# Editing a minibinder against an MmcQ/YjbR family protein

The target is a DNA-binding protein of the MmcQ/YjbR family from Bacillales, or possibly one domain of it.

Target sequence: MEDILKEYCKSLLGATYDFQVDWNADRFHVGGKIFAMLSSNQNSQKYITLKCDPVESEELQEVYKGSIIPGYHMNKTHWITVYYESDLSVEFIQKLIGCSYELIFGKLTKRMQNNIRKMGEL

The starting design is a helical minibinder of 90 residues.

Starting binder: QISEATLERLYEKLPELDDDELMAVQFMVDRLVRQGATLREIYEFVSDRKQMREQVRRAFPHYSEEEQNRIVNKIMREVRRAILEVLRQQ

Predicted starting complex, target first:
Amino acid sequence: MEDILKEYCKSLLGATYDFQVDWNADRFHVGGKIFAMLSSNQNSQKYITLKCDPVESEELQEVYKGSIIPGYHMNKTHWITVYYESDLSVEFIQKLIGCSYELIFGKLTKRMQNNIRKMGEL
Amino acid sequence: QISEATLERLYEKLPELDDDELMAVQFMVDRLVRQGATLREIYEFVSDRKQMREQVRRAFPHYSEEEQNRIVNKIMREVRRAILEVLRQQ
């Protein structure tokens, strides 16, 4: 599943990838701003950390207790950590990735948004 | 040892940092805490411009040197202030 999620992140318009050695983390940016991070906890459990609407974040954490938790190393109101080696479907996690991307994209300047949109026209 | 509650209070005092900047600070502070650092030792670490320049360069390699320098100044200012506020509340 890890490779599927990483390829999905890379497929989003204007997405860039790097690996942060100090964090042991795969990072995905749009307009230079992070929208997804993949890493492992100290028990080798793999996770993805994503931006999320605060109301939806609270609901997801309650519905998916143990699999969706407050985001590691992030604002706990606006970010979630998803343990994707669970019974969650890949399609569901890809939807969460898409929502994170849209939240970050929407915070970019209008100029940056327009530049990224033009990439999709070419 | 710095409690999780104390760390949460510290991070709540950093509203001027954007998501990426706060993420970098939390990774840095978490590593220092795991190495046994006190709040005063973290304050000293963050006050070292040469060290902070290296931390920011590694965290934000996709930004220009000019933008990295702005991030260094911002992180040093905001984190030092937040640590002092936490220490005064103890």

The site spans the target's strands, helices and loops, mixing charged groups (Asp22, Lys33, Lys51) with aromatic and hydrophobic ones (Trp23, Ile34, His73, Met74, Trp79). The binder meets it with helix 2, the end of helix 4 and adjoining loops. All structures and binding outcomes here are computed, and none has been checked by experiment.

Edited residues always belong to the binder. Each variant is made from, and compared with, the current lead, which at first is the starting design.

## Asp19Thr/Asp20Ser/Ala24Gly

What happens when three side chains on helix 2 change together? Asp19 forms a salt bridge with target Lys51 and both hydrogen-bonds to and rests on Trp79. Asp20 lies against target Lys33 and Ile34, bonding to the latter's backbone, while Ala24 touches target Trp23.

Predicted affinity is far lower, and no reliable bound arrangement emerges. Losing two carboxylates and adding a helix-loosening glycine could both contribute.

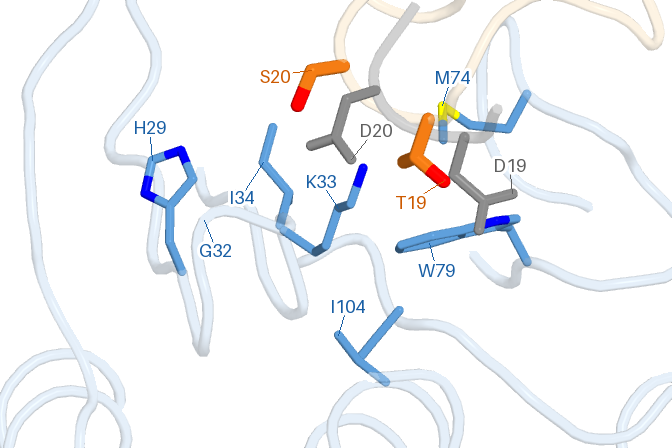
Asp19Thr and Asp20Ser near target Lys33, Ile34 and Trp79, with old side chains gray, new ones orange and target residues blue. The close-ups each come from a single predicted structure, whose polar contacts are dashed; the description keeps to bonds found in a majority of the models.

## Asp19Asn/Gln26Val

How does a neutral amide at 19 fare alongside valine at 26? Asp19 pairs with target Lys51, and Gln26, further along helix 2, leans on target His73.

The pair is predicted to improve binding and becomes the current lead. Asn19 gives up the salt bridge but keeps both interactions with target Trp79. Val26 touches target Tyr72 and His73, and the binder's Glu4 and Glu8 gain hydrogen bonds to that loop. A snugger fit there may outweigh the lost charge, though neither edit is tested alone.

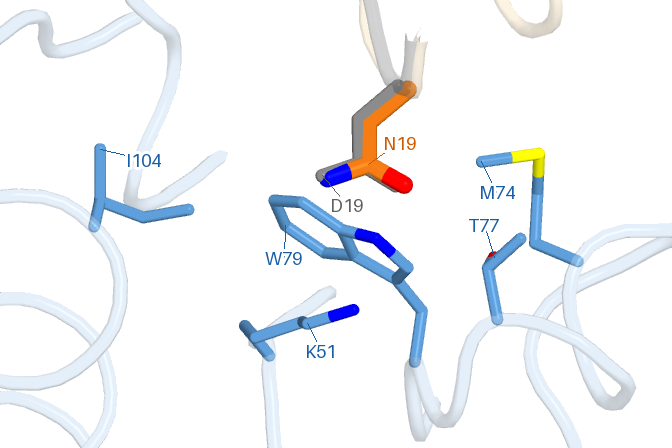
Asp19Asn beside target Lys51, Met74 and Trp79.

## Asn19Asp/Met23Ala/Arg34Lys

What if aspartate returns while two other helix 2 residues change? Asn19 bonds to target Trp79, Met23 sits against target Trp23, Met74 and Trp79, and Arg34 touches target Gln42.

Predicted affinity rises, and all three edits carry forward. Asp19 regains target Lys51, Ala23 still reaches Trp23 and Met74, and Lys34 has no lasting contact. The binder's Phe27 picks up target His73, while Glu4 and Glu8 lose their bonds. The restored charge pair and a less crowded position 23 are both plausible causes.

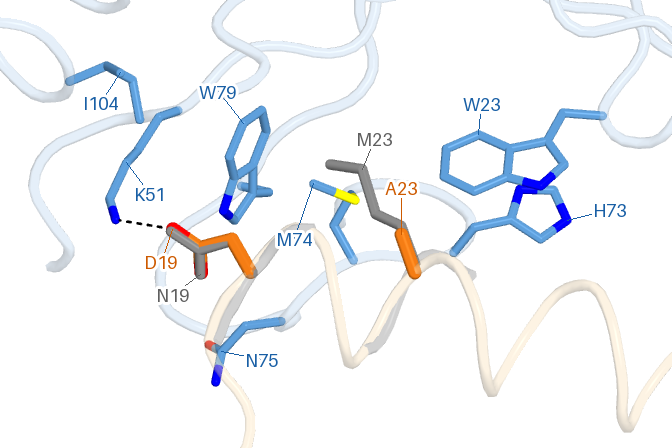
Asn19Asp and Met23Ala among target Trp23, Lys51, Met74 and Trp79.

## Leu22Tyr

Does an aromatic ring suit position 22 on helix 2? The leucine there touches target Asn75.

This edit is predicted to improve binding and joins the current lead. Tyr22 lies against target His73 and Met74 instead, and its flat ring probably covers this loop better than a branched side chain does.

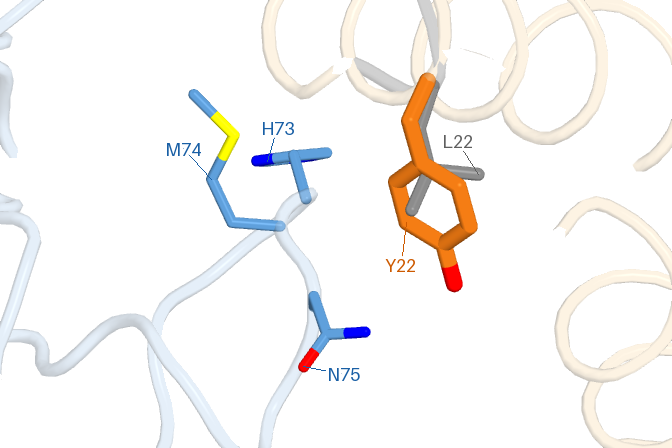
Leu22Tyr beside target His73, Met74 and Asn75.

## Tyr22Phe

Does the hydroxyl matter? Tyr22 rests on target His73 and Met74, and phenylalanine offers the ring alone.

Predicted affinity is essentially unchanged, so tyrosine stays. Phe22 makes the same contacts, suggesting that the ring does the work.

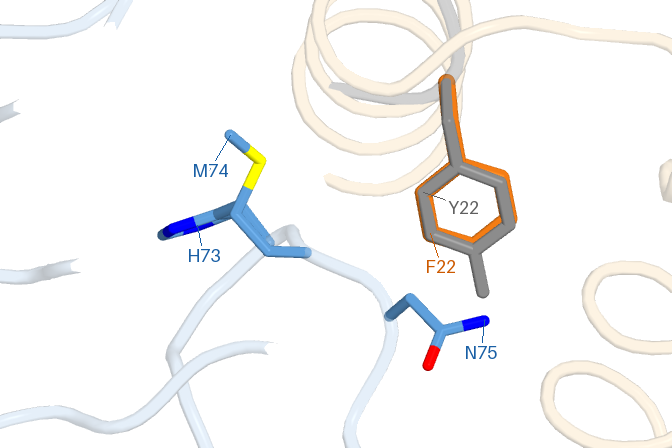
Tyr22Phe beside target His73, Met74 and Asn75.

## Asp20Gln

Can a longer, neutral side chain stand in at 20? Asp20 touches target Lys33 and hydrogen-bonds to the Ile34 backbone.

The swap is predicted to impair binding. Gln20 keeps those contacts, but the binder's His62 loses its hold on target His29 and Gly32. The extra length may disturb that neighboring loop, and the missing charge may matter beside a lysine.

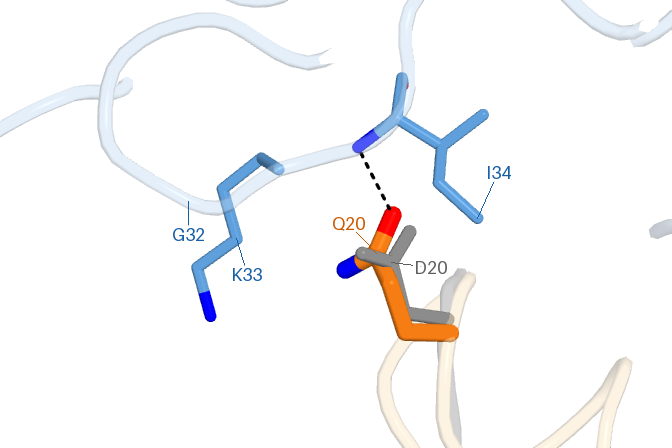
Asp20Gln beside target Gly32, Lys33 and Ile34.

## Asp19Val

How does a hydrophobic residue fare at 19? Asp19 makes polar bonds to target Lys51 and Trp79.

Predicted affinity drops sharply. Val19 settles against target Ile34, Met74 and Trp79, and the binder shifts, costing Asp20 its backbone bond. Asparagine was tolerated in an earlier lead without the salt bridge, so the hydrogen bond to target Trp79 may be what holds this position in place.

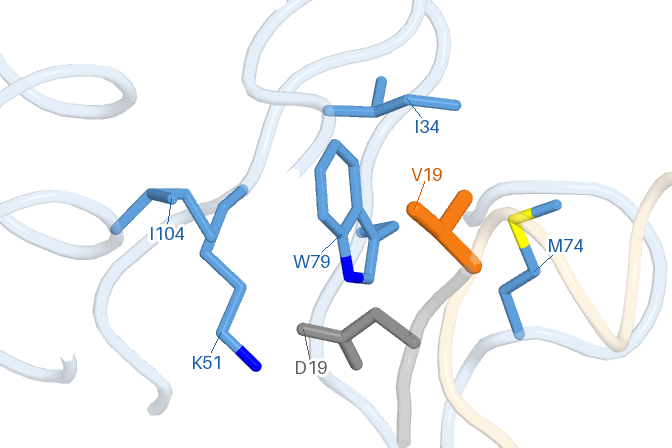
Asp19Val among target Ile34, Lys51, Met74 and Trp79.

## Asp18His/Asp20Ser/Arg58Phe

What follows from replacing three charged residues? Asp18, in the loop before helix 2, pairs with target Lys33, and Asp20 bonds to target Ile34. Arg58, on helix 4, pairs with target Asp22 and bonds through its backbone to Gln20.

The combination is predicted to impair binding severely. Both salt bridges vanish, and the binder's His62 disengages. Ser20 and Phe58 keep their hydrogen bonds, which apparently cannot make up for these losses.

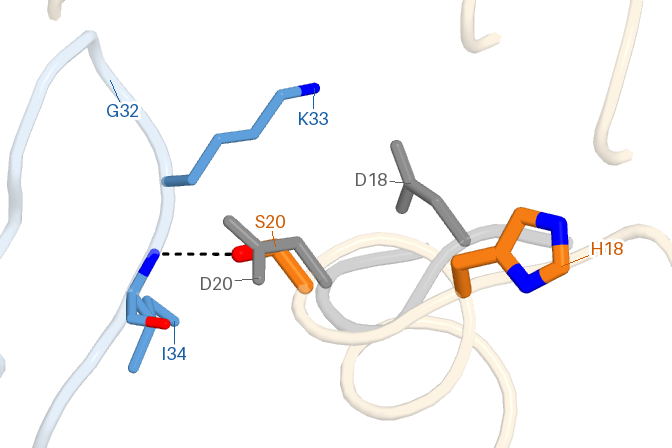
Asp20Ser and Asp18His near target Gly32, Lys33 and Ile34.

## Ala59Lys

What does a long, positive side chain do at 59? Ala59, on helix 4, bonds through its backbone to target Arg27.

Predicted affinity is much lower. Lys59 keeps that bond, pairs with target Asp22 and touches Gln20 and Trp23, while the binder's Ala24 loses contact with Trp23. The added contacts do not explain the drop, though crowding or repulsion near target Arg27 might.

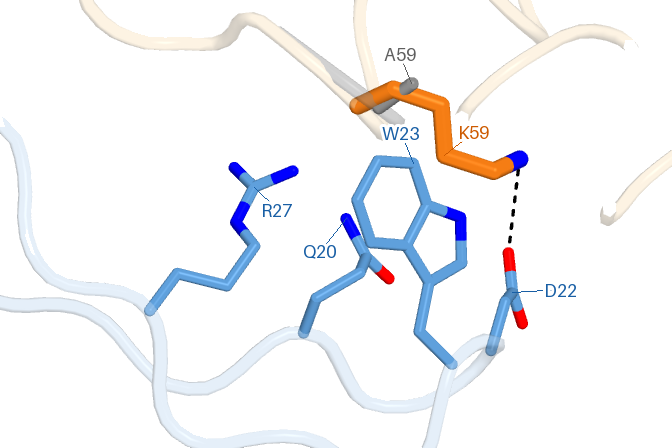
Ala59Lys among target Gln20, Asp22, Trp23 and Arg27.

## Asp19Ser/Asp20Phe/Ala23Arg

How does the middle of the interface respond to new shapes and charges? Asp19 bonds to target Lys51 and Trp79, Asp20 to Ile34, and Ala23 touches Trp23 and Met74.

These edits are predicted to impair binding badly, leaving no trustworthy model of the complex. Two bulky newcomers and two missing carboxylates offer several possible causes.

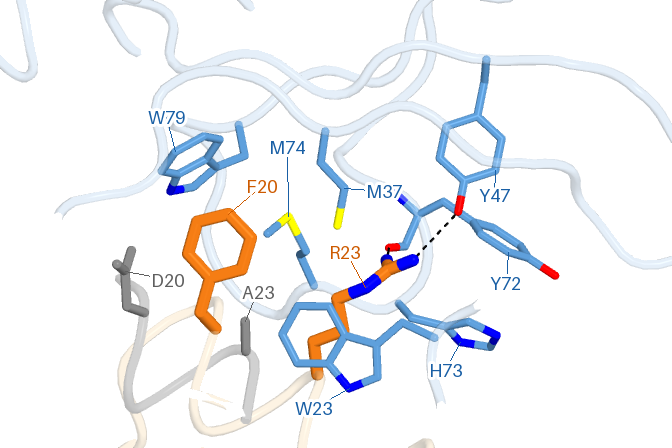
Asp20Phe and Ala23Arg with target Trp23, Met37, His73, Met74 and Trp79.

## Ala59Val

Is there room for valine at 59? Ala59 meets the target only through its backbone bond to Arg27.

Predicted binding holds about level, and alanine is retained. Val59 keeps the bond and touches target Trp23 as the binder's Ala24 lets go of it, probably an even trade.

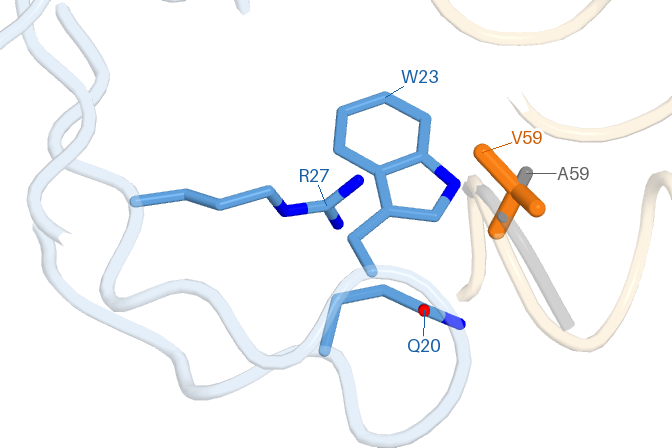
Ala59Val near target Gln20, Trp23 and Arg27.

## Gln89Glu

Does a negative charge near the end of helix 5 matter? Gln89 has no stable contact with the target.

Predicted affinity stays much the same, as does the current lead. Glu89 is likewise out of reach.

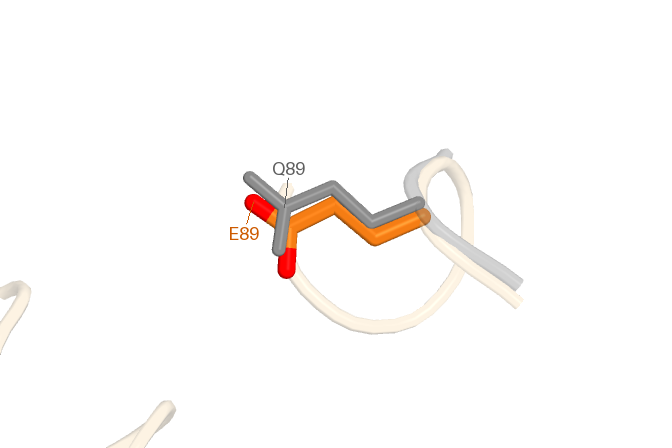
Gln89Glu, with no target residue close enough to draw.

## Gln51Leu

What about leucine on helix 4? The binder's Gln51 makes no persistent target contact.

There is no clear change in predicted binding, and glutamine remains. Leu51 finds no hydrophobic partner on the target.

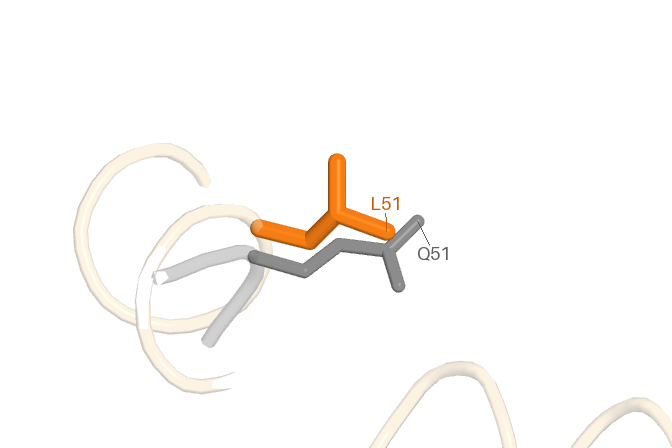
Gln51Leu, with no target residue near enough to show.

## Asp20Val/Val26Thr/Arg58Tyr

What if polar and nonpolar groups are redistributed? Asp20 bonds to the target's Ile34 backbone, Val26 touches His73, and Arg58 engages Gln20 and Asp22.

Predicted affinity falls steeply. Val20 and Tyr58 still touch the target, but their hydrogen bonds and the salt bridge are gone. Thr26 and the binder's Asp30 gain bonds to target His73, which seem poor compensation.

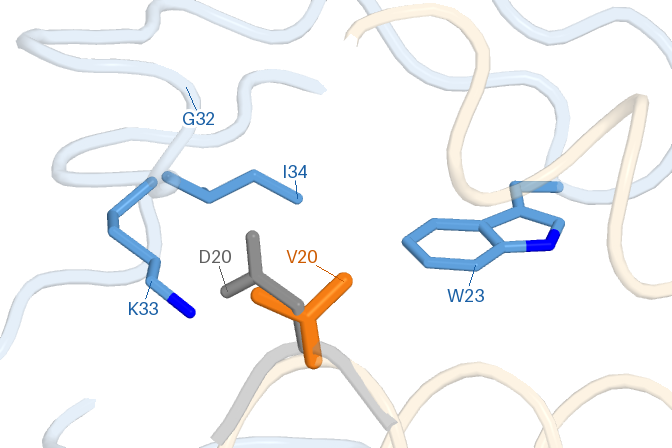
Asp20Val near target Trp23, Lys33 and Ile34.

## Ala23Phe

How does a large ring fit at 23? Ala23 sits against target Trp23 and Met74.

Phenylalanine is predicted to impair binding. It adds contacts with target Met37 and His73, but the binder's Asp20 loses touch with target Lys33. The ring may wedge helix 2 out of its preferred seat.

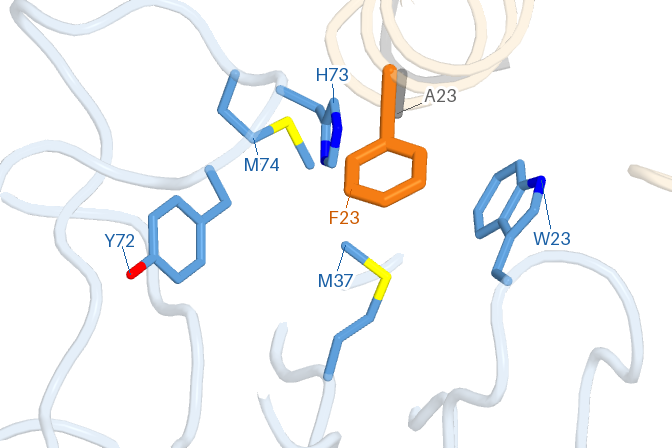
Ala23Phe among target Trp23, Met37, His73 and Met74.

## Asp19Glu/Phe27Tyr/Ala59Val

What do three conservative edits add up to? Asp19 engages target Lys51 and Trp79, Phe27 on helix 2 lies against Trp23 and His73, and Ala59 bonds to Arg27.

Predicted affinity is lower. Those interactions all survive, and Tyr27 adds a hydrogen bond to target His73, so the contacts give no clear explanation. Ala59Val was neutral alone, which points tentatively to the other edits or to the combination.

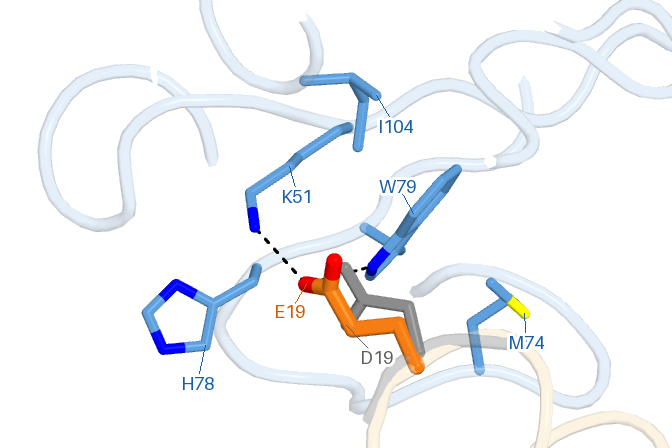
Asp19Glu beside target Lys51, Met74 and Trp79.

## Val72Thr

Does a hydroxyl on helix 5 make a difference? The binder's Val72 has no regular contact with the target.

Predicted binding is comparable, and valine stays. Thr72 also makes no contact, and although the binder's Tyr63 no longer rests on target Gly32, its hydrogen bonds persist.

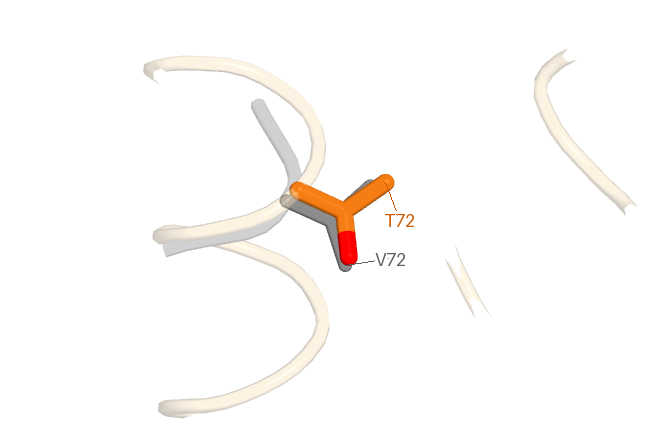
Val72Thr, with no target residue within drawing range.

## Asp20Glu/Arg58His/Tyr63Asn

What happens when helix 2, helix 4 and the following loop all change? Asp20 bonds to target Ile34, Arg58 pairs with Asp22, and Tyr63 bonds to Lys33 and the Gly32 backbone.

The result is far lower predicted affinity. Glu20 trades its backbone bond for bonds to target Arg27 and His29, His58 lacks the salt bridge, and Asn63 loses contact. The binder's His62 also leaves its usual partners, so a displaced loop is probably part of the cost.

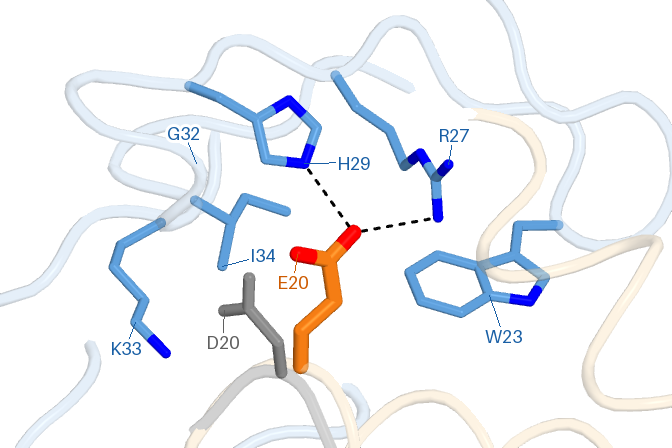
Asp20Glu among target Trp23, Arg27, His29 and Ile34.

## Ala24Glu/Arg58Asn

How do glutamate at 24 and asparagine at 58 work together? Ala24 touches target Trp23, and Arg58 engages target Gln20 and Asp22.

Together they are predicted to impair binding. Glu24 hydrogen-bonds to target Trp23 and Asn58 keeps the backbone bond to Gln20, but the salt bridge is lost. Removing a positive charge and adding a negative one probably suits the area around target Asp22 poorly.

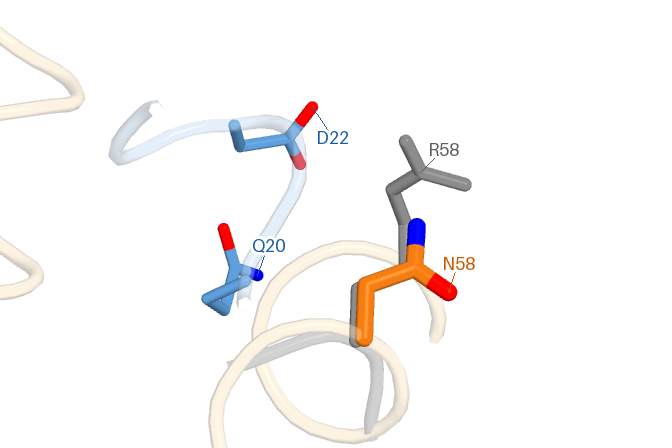
Arg58Asn beside target Gln20 and Asp22.

## What this target wants

The best design overall is Leu22Tyr/Met23Ala/Gln26Val/Arg34Lys, with a confidently modelled interface and far higher predicted affinity than the start.

Final binder: QISEATLERLYEKLPELDDDEYAAVVFMVDRLVKQGATLREIYEFVSDRKQMREQVRRAFPHYSEEEQNRIVNKIMREVRRAILEVLRQQ

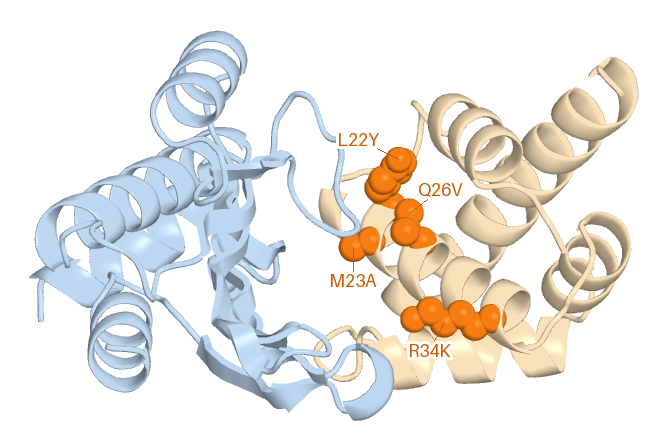
The final complex, with the target pale blue, the binder pale orange and side chains that differ from the start as orange spheres.

The predictions favor short acidic side chains at the start of helix 2: Asp19 for target Lys51 and Trp79, and Asp20 for target Lys33 and the Ile34 backbone. Further along, they favor an aromatic ring at 22 against target His73 and Met74, and a small residue at 23. Ala24, Val26 and Phe27 complete the nonpolar face toward target Trp23 and His73.

Around that core, the preferred design keeps Asp18 paired with target Lys33, Arg58 paired with target Asp22, and His62 and Tyr63 bonded to the target's Gly32 backbone, although these were edited only in combinations or not at all. Position 59 accepts alanine or valine.

The predictions argue against valine at 19, longer side chains at 20, bulk at 23 and lysine at 59, even where these add contacts. The edits at 51, 72 and 89, which do not touch the target, bring no predicted gain.